# Side-Chain Recognition Between a Minibinder and a Halobacterial Output Domain-Containing Protein

The target is a bacterial protein annotated as containing a halobacterial output domain; the sequence used here may be only one domain of it. Its binding site spans helices, strands and loops, and mixes exposed aromatic and aliphatic side chains with charged ones.

Target sequence: MPEERIRCYTPTPGKQPTTIHLWKYMAVRDAILQVVPKEPPGIEAQDLPGLVAAQLSEETLGNLGSVPWYTTTVRLHMEVDGELVRVAGLMPQHIIRGE

Starting binder, 78 residues: QSKKKLKKFLKKYYKQKKENKNMIKSLKKKLKAIKKKGKSKAAKKLIEQIEEEIQGAKLAIDELEDDIEEALKMLKKQ

Modelled complex:
């Protein structure tokens, strides 16, 4: 259902969640899973919006809104869920898929 | 991570943070101007796009602040 929404949290305590349409969450999540490897060093978190944009169809991109904002919002919630993990000790920040 | 490399990253992060703050200021001016000119369907869509861009820049600043804090912690351990 295009009206269904999901509350996206962040790993930072005390920050307020952001509510987005579920179809936007699922589309961006699927794109993230296609581009983020399981093996360290993973990818730089700052590179993710461009990689997600390359994965999404033109139709999705036209209806999504801000790719950087939705990508970061979804990524942070995936970190809370354990689907993405930050790689310790790397600067700039890198991410890999969790188990 | 060498001490020299960490300081280079910090300089880059502070620069990027300033750039995002400047972009927010510019976008807010643009948003105010558009809101004054009307409530057309095109204006409403542009307003929404600009508001999302502002939120994206704010989120980028939040992440840069986290990266700066982490880099400072790593410098203290060395």
């Amino acid at each position: 259902m295009p009206e269904e929404r999901i509350r996206c949290y962040t790993p930072t305590p005390g920050k307020q969640p952001t509510t987005i349409h579920l179809w936007k969450y699922m589309a961006v999540r699927d794109a993230i899973l296609q581009v983020v490897p399981k093996e360290p060093p993973g990818i730089e978190a700052q590179d993710l919006p461009g990689l997600v944009a390359a994965q999404l169809s033109e139709e999705t991109l036209g209806n999504l809104g801000s790719v950087p904002w939705y990508t970061t919002t979804v990524r942070l919630h995936m970190e809370v869920d354990g689907e993405l993990v930050r790689v310790a000790g790397l600067m700039p920040q890198h991410i890999i898929r969790g188990e | 991570q060498s001490k020299k490399k960490l300081k280079k990253f910090l300089k880059k992060y502070y620069k990027q943070k300033k750039e995002n703050k400047n972009m927010i200021k510019s976008l807010k001016k643009k948003l105010k101007a558009i809101k004054k000119k009307g409530k057309s369907k095109a204006a409403k869509k542009l307003i929404e796009q600009i508001e999302e861009e502002i939120q994206g820049a704010k989120l980028a600043i939040d992440e840069l602040e986290d990266d700066i804090e982490e880099a400072l912690k790593m410098l203290k351990k060395q």

The starting binder engages the site through two helices, chiefly the second. Each variant is compared with the parent sequence, the best design at that point. All structures and outcomes are computed rather than measured, and real binding may differ.

## L59V

The predicted binding outcome for L59V, compared with the parent sequence, is a wash. Binder L59, on helix 2, rests against target T72, whereas the shorter valine only grazes target T18 and L76. New contacts elsewhere, including binder E52 against target I20, may compensate. Leucine stays.

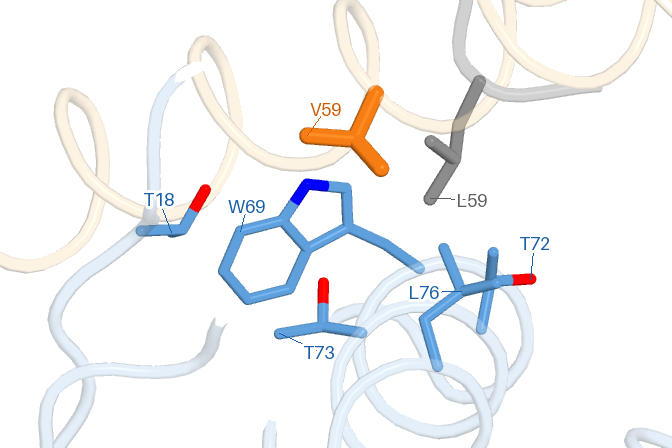
L59V with target T18, T72 and L76; in the close-ups, old side chains are gray, new ones orange and target residues blue. In every panel, a dashed line is a polar contact in that particular model; the text counts only contacts that most of the models share.

## E63F and M74A

The predicted effect of E63F with M74A is a reduction in binding. On helix 2 of the parent, E63 forms a salt bridge with target R75, and M74 lies against target M91. The variant gives up that charge and most of the methionine side chain, and it cannot be placed reliably on the target. Neither substitution can be blamed alone, and neither is kept.

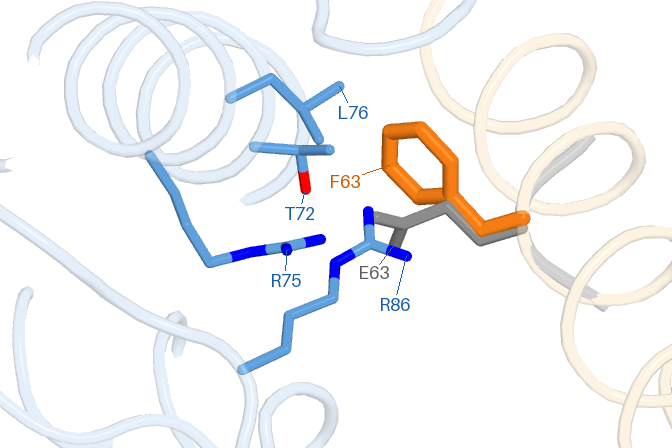
E63F with target T72, R75, L76 and R86, the variant laid onto the earlier design's pose.

## L59G and A71W

Changing L59 to glycine and A71 to tryptophan is expected to loosen the binder's hold. Glycine removes the side chain that meets target T72, while tryptophan adds bulk where alanine just brushes target M91. Either could disturb helix 2, but the variant's position is too uncertain to tell. The parent stands.

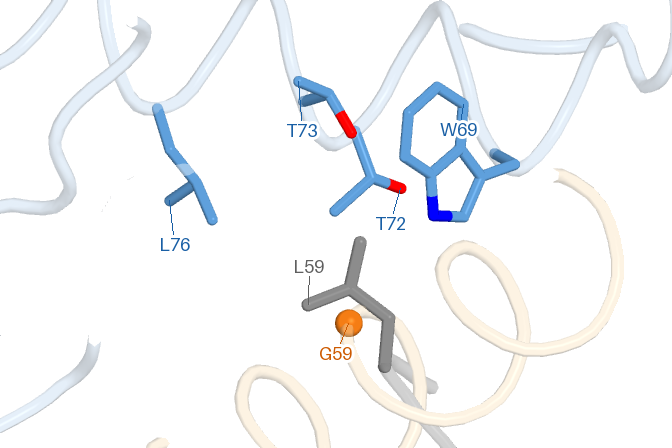
L59G with target W69, T72, T73 and L76.

## E63K and A71I

Consider E63K with A71I, a pair predicted to hurt binding. Lysine puts a positive charge where glutamate paired with target R75, and isoleucine enlarges the residue beside target M91. Repulsion is plausible, although no dependable arrangement emerges to confirm it. Both are discarded.

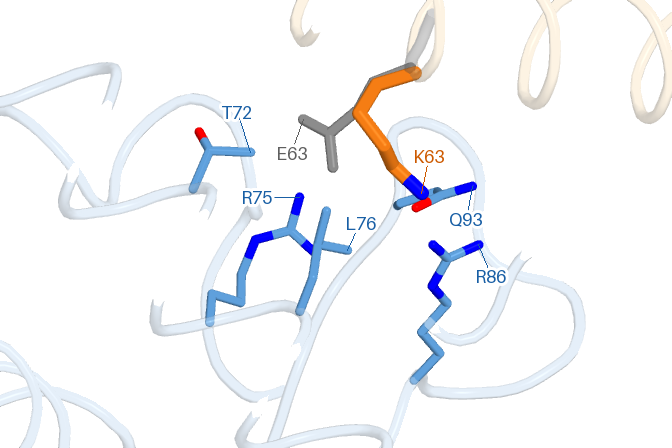
E63K with target R75, R86 and Q93.

## E63W

With the parent sequence as the baseline, E63W lowers predicted affinity. The model finds no convincing way to seat the variant, but this substitution comes alone. A large neutral ring appears to be a poor replacement for the glutamate facing target R75, which is retained.

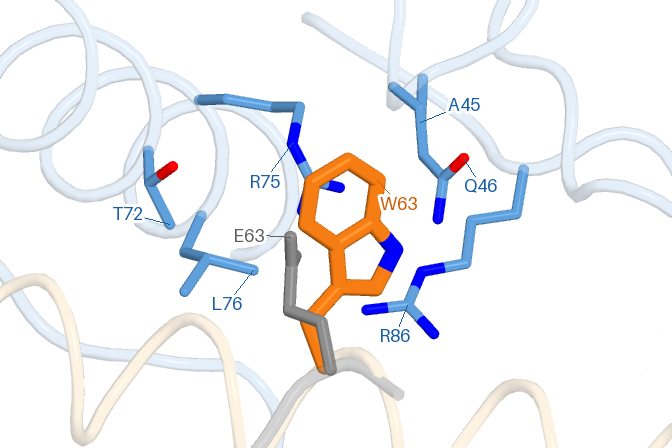
E63W with target T72, R75, L76 and R86.

## F9Y and L64Y

The computed outcome for F9Y with L64Y is neither gain nor loss. On helix 1, F9 lies against target loop residues M91 and P92, and tyrosine keeps only the P92 contact. Binder position 64 makes no lasting contact as either residue, so its new ring has no evident partner. The parent is unchanged.

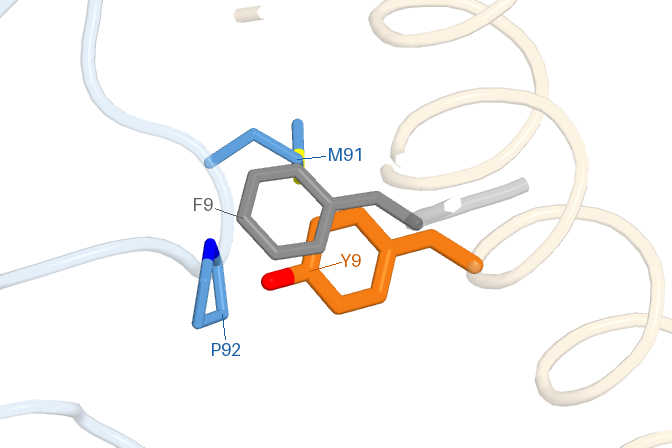
F9Y with target M91 and P92.

## F9Y and G56M

The modelled effect of F9Y with G56M is an improvement in binding. Binder Y9 meets both target M91 and P92, as phenylalanine did. On helix 2, G56 hardly reaches target W69, whereas methionine offers a nonpolar surface that lies against the indole ring. The binder shifts, and its D66 gains a salt bridge with target R86.

Because F9Y brought no benefit alongside L64Y, G56M is the likelier contributor, though it is not tested alone. This variant becomes the parent sequence.

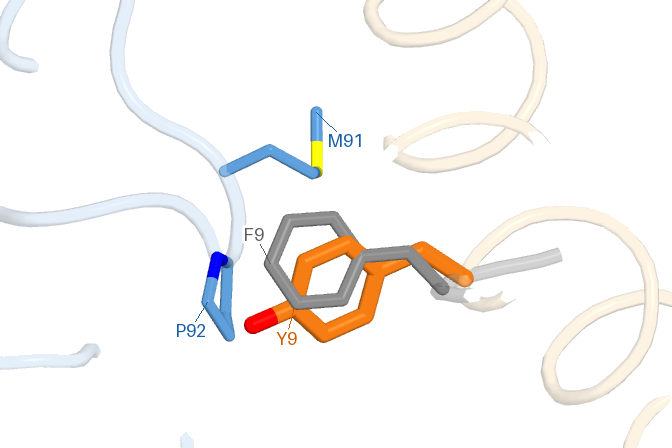
F9Y with target M91 and P92.

## E53D and M56A

Together, E53D and M56A are predicted to tighten the hold greatly. Binder E53 had no persistent partner, but the shorter aspartate lies against target W69 and Y70 and hydrogen-bonds to Y70, with backbone bonding as well. Alanine at binder position 56 touches both rings, where methionine met only W69.

The binder moves again. On helix 1, Y13 and Q16 engage target Q46, and N20 hydrogen-bonds to target W69. Some contacts lapse, including binder L59 with target T72 and binder D62 with target K15. Shorter side chains may let helix 2 settle closer to the aromatic pair, but the credit cannot be divided. Both substitutions are carried forward.

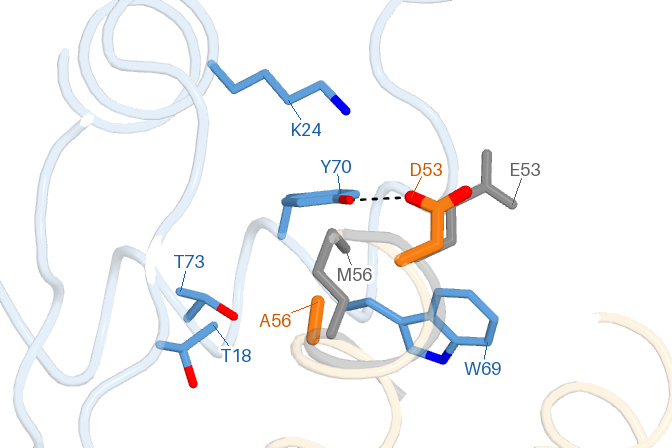
M56A and E53D with target K24, W69 and Y70, the old binder laid onto the new pose.

## E52W and M74Y

Next comes E52W with M74Y, which is expected to weaken binding. Binder E52 is now well connected: it fits against target I20, H21, K24 and Y70, hydrogen-bonds to the side chain and backbone of H21, and pairs with the charge of K24. Tryptophan abandons this network to lie along target G65, S66, W69 and Y70, and the shifted binder loses the contacts between its N20 and target W69.

Binder Y74 still meets target M91, as methionine did. That points toward E52W as the cause without isolating it. Neither is kept.

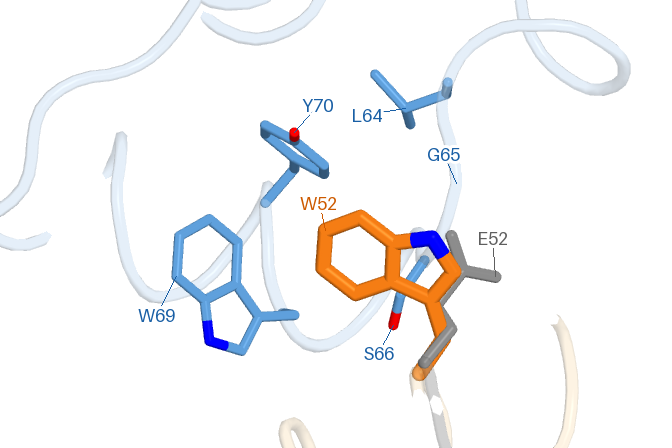
E52W with target G65, S66, W69 and Y70, the old binder laid onto the new pose.

## E63W in the E53D/M56A background

Against the present parent, E63W lowers computed affinity. Binder E63 now rests on target T72 and L76 and forms salt bridges with target R75 and R86. Tryptophan touches T72, L76 and R86 but cannot pair with a charge, and a new hydrogen bond from binder D67 to target Q93 apparently fails to compensate. Glutamate remains.

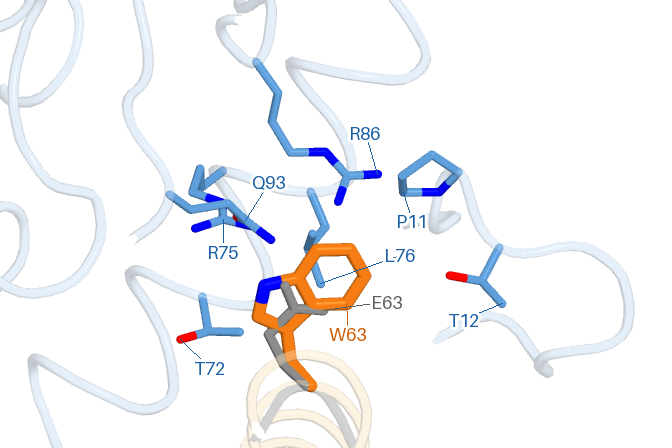
E63W with target T72, R75, L76, R86 and Q93.

## Y13F and M23E

The predicted outcome for Y13F with M23E is a loss. Both lie on helix 1. Without its hydroxyl, binder residue 13 leaves target Q46 for M91 and P92. Binder M23 had covered target W69, whereas glutamate finds no stable partner.

As the binder shifts, its N20 and L27 also leave W69. A charge probably suits this nonpolar cluster poorly, although Y13F may share the blame. The parent is retained.

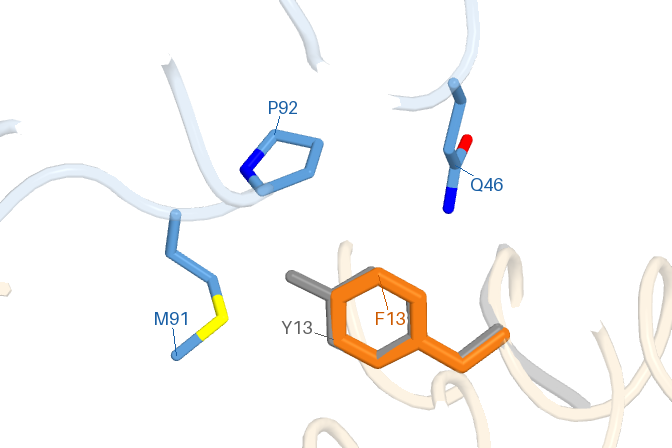
Y13F with target Q46, M91 and P92, the old binder laid onto the new pose.

## Q16S

The effect of Q16S on predicted binding is neutral. Binder Q16 hydrogen-bonds to target Q46, which serine seems too short to reach. Binder Y9 replaces Y13 against Q46, suggesting that helix 1 can meet this residue in more than one way. Glutamine stays.

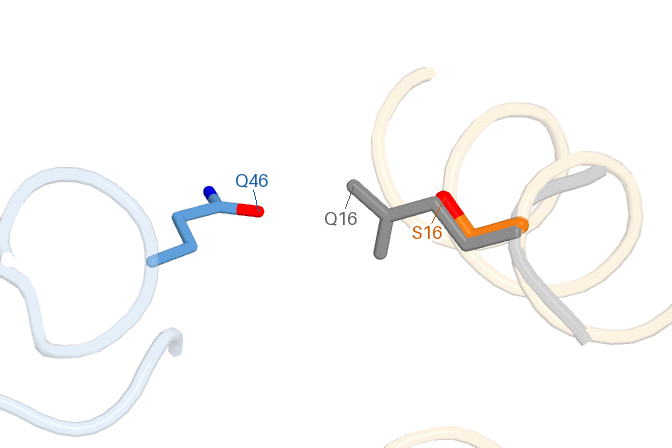
Q16S with target Q46.

## D62F

Changing D62 to phenylalanine makes the modelled hold far looser. The aspartate, on helix 2, only skims target K15, while the ring presses against target T12 and K15. The binder shifts, however, separating its Y13 from target Q46 and its N20 from target W69. Added local contact seems to come at the expense of the wider fit, and D62 is kept.

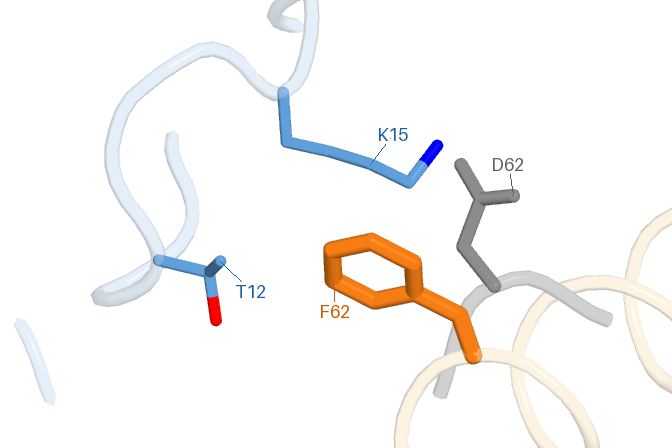
D62F with target T12 and K15.

## K12Y and M74A

Now take K12Y with M74A, which leaves predicted binding about the same. Binder K12 scarcely reaches target Q46; tyrosine lies against it, while binder Y13 and Q16 lose their contacts there. Binder K5 and Y9 pick up target E44, and A74 retains only a trace of methionine's contact with target M91. Gains and losses may cancel, and the parent stands.

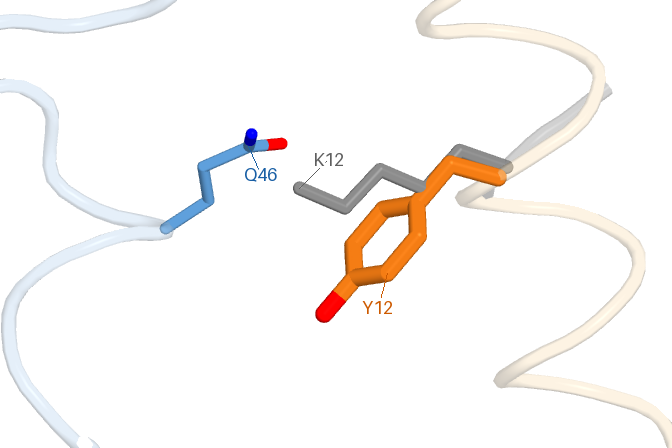
K12Y with target Q46.

## E63V

E63V keeps expected affinity near the parent's baseline. Valine touches target T72 but gives up L76 and the salt bridges with R75 and R86. Meanwhile, binder D62 pairs with target K15, perhaps offsetting the loss. The arginine pairings therefore appear dispensable in at least this setting, but with no gain, E63 remains.

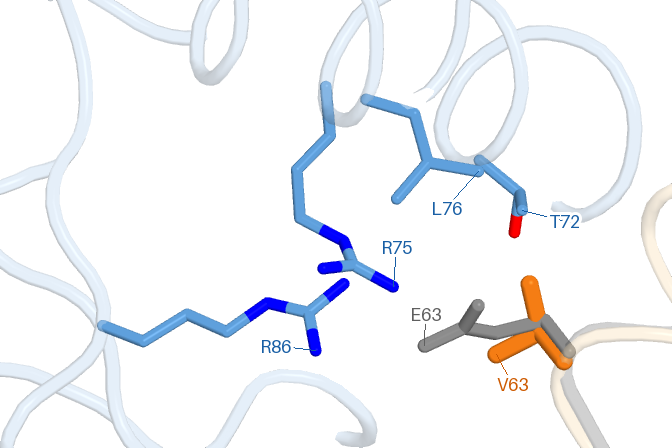
E63V with target T72, R75, L76 and R86.

## E48R

The computed outcome for E48R is a loss of binding strength. Binder E48, on helix 2, sits near the like charge of target E3 but forms a salt bridge with target R5. Arginine secures no partner, and the binder shifts, losing the contacts of its N20 with target W69. The attraction to R5 may matter more than the repulsion from E3. Glutamate is retained.

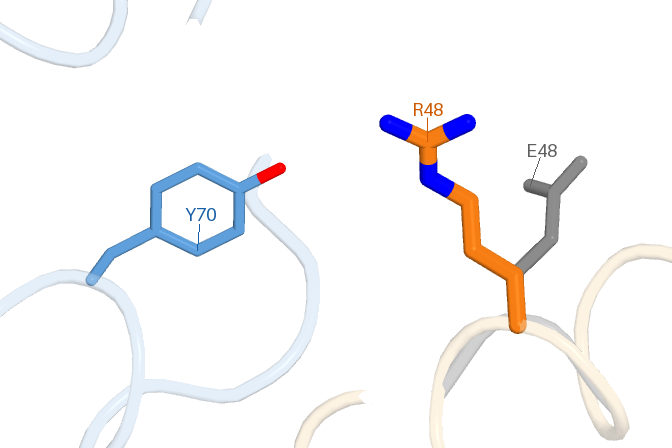
E48R with target Y70, the old binder laid onto the new pose.

## E63M

The predicted effect of E63M is a large reduction in binding. Methionine preserves contact with target T72 and L76 but forfeits the salt bridges with R75 and R86. Valine forfeited them too at little cost, so charge alone cannot account for the result. The contacts leave the size of the drop unexplained, and E63 stays.

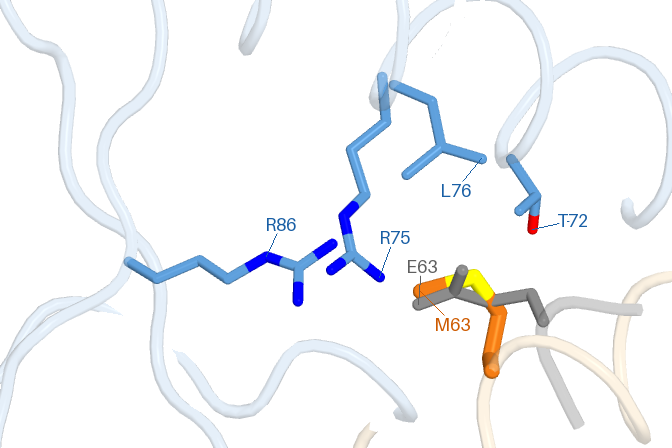
E63M with target T72, R75, L76 and R86.

## D66E

Changing D66 to glutamate is expected to tighten the hold. In the parent, this helix 2 aspartate forms a salt bridge with target K15. Glutamate preserves it and also lies against target T12 and hydrogen-bonds to it. The extra methylene probably supplies the reach needed to engage both loop residues. D66E joins the parent sequence.

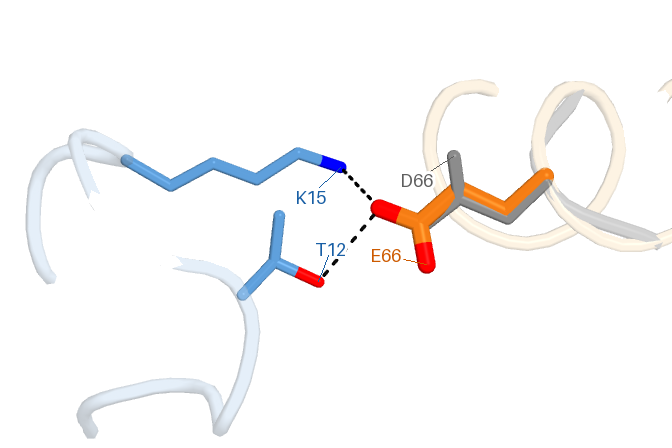
D66E with target T12 and K15.

## A57G

Consider A57G, which is predicted to help binding. Binder A57 rests against target W69, and glycine makes only faint contact. Binder I24, on helix 1, now meets the ring, while binder D53 leaves it. Glycine usually costs helix stability, but removing the methyl may let W69 nestle better between the helices. The substitution is kept.

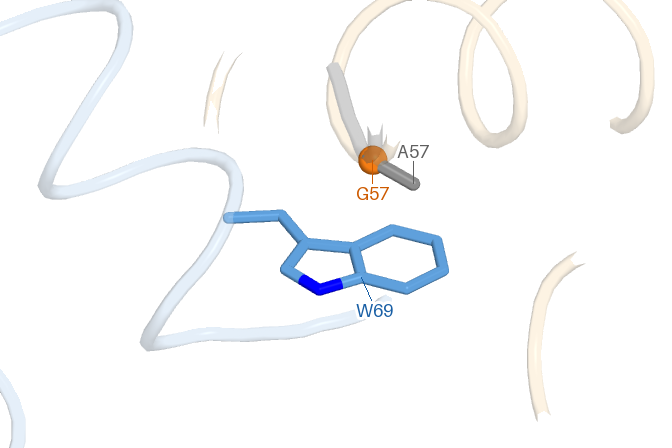
A57G with target W69.

## The resulting design

The A57G variant is the best overall, differing from the start by F9Y, E53D, G56A, A57G and D66E. Its predicted binding is far better than the starting binder's, and its interface is modelled with confidence.

Final sequence: QSKKKLKKYLKKYYKQKKENKNMIKSLKKKLKAIKKKGKSKAAKKLIEQIEEDIQAGKLAIDELEEDIEEALKMLKKQ

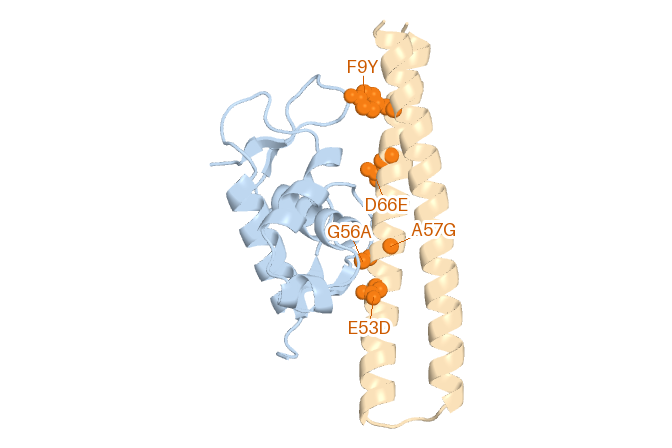
The final complex, with the target pale blue, the binder pale orange and side chains that differ from the start as orange spheres.

## What the target asks of a binder

The predictions favor an interface centered on target W69 and Y70. Small residues at binder positions 56, 57 and 60 lie close to W69, while M23, I24 and L27 supply nonpolar cover and N20 a hydrogen bond. Binder D53 hydrogen-bonds to Y70, and L59 rests on neighboring target T10, T73 and L76.

Around this center, the models favor acidic binder residues: E48 for target R5, E52 for H21 and K24, D53 for K24, D62 for K15, and the longer E66 for T12 and K15. Binder position 63 suits glutamate, facing target R75 and R86, although valine is tolerated. Binder Y9, Y13, Q16 and M74 meet target Q46, M91 and P92 at an edge that appears more adaptable.

The predictions argue against phenylalanine at binder position 62, tryptophan or methionine at 63, and arginine at 48. Tryptophan at 52 and glutamate at 23 are also suspect, though each was tried only with another substitution. Added contact is best judged by whether it preserves the fit of both helices around target W69.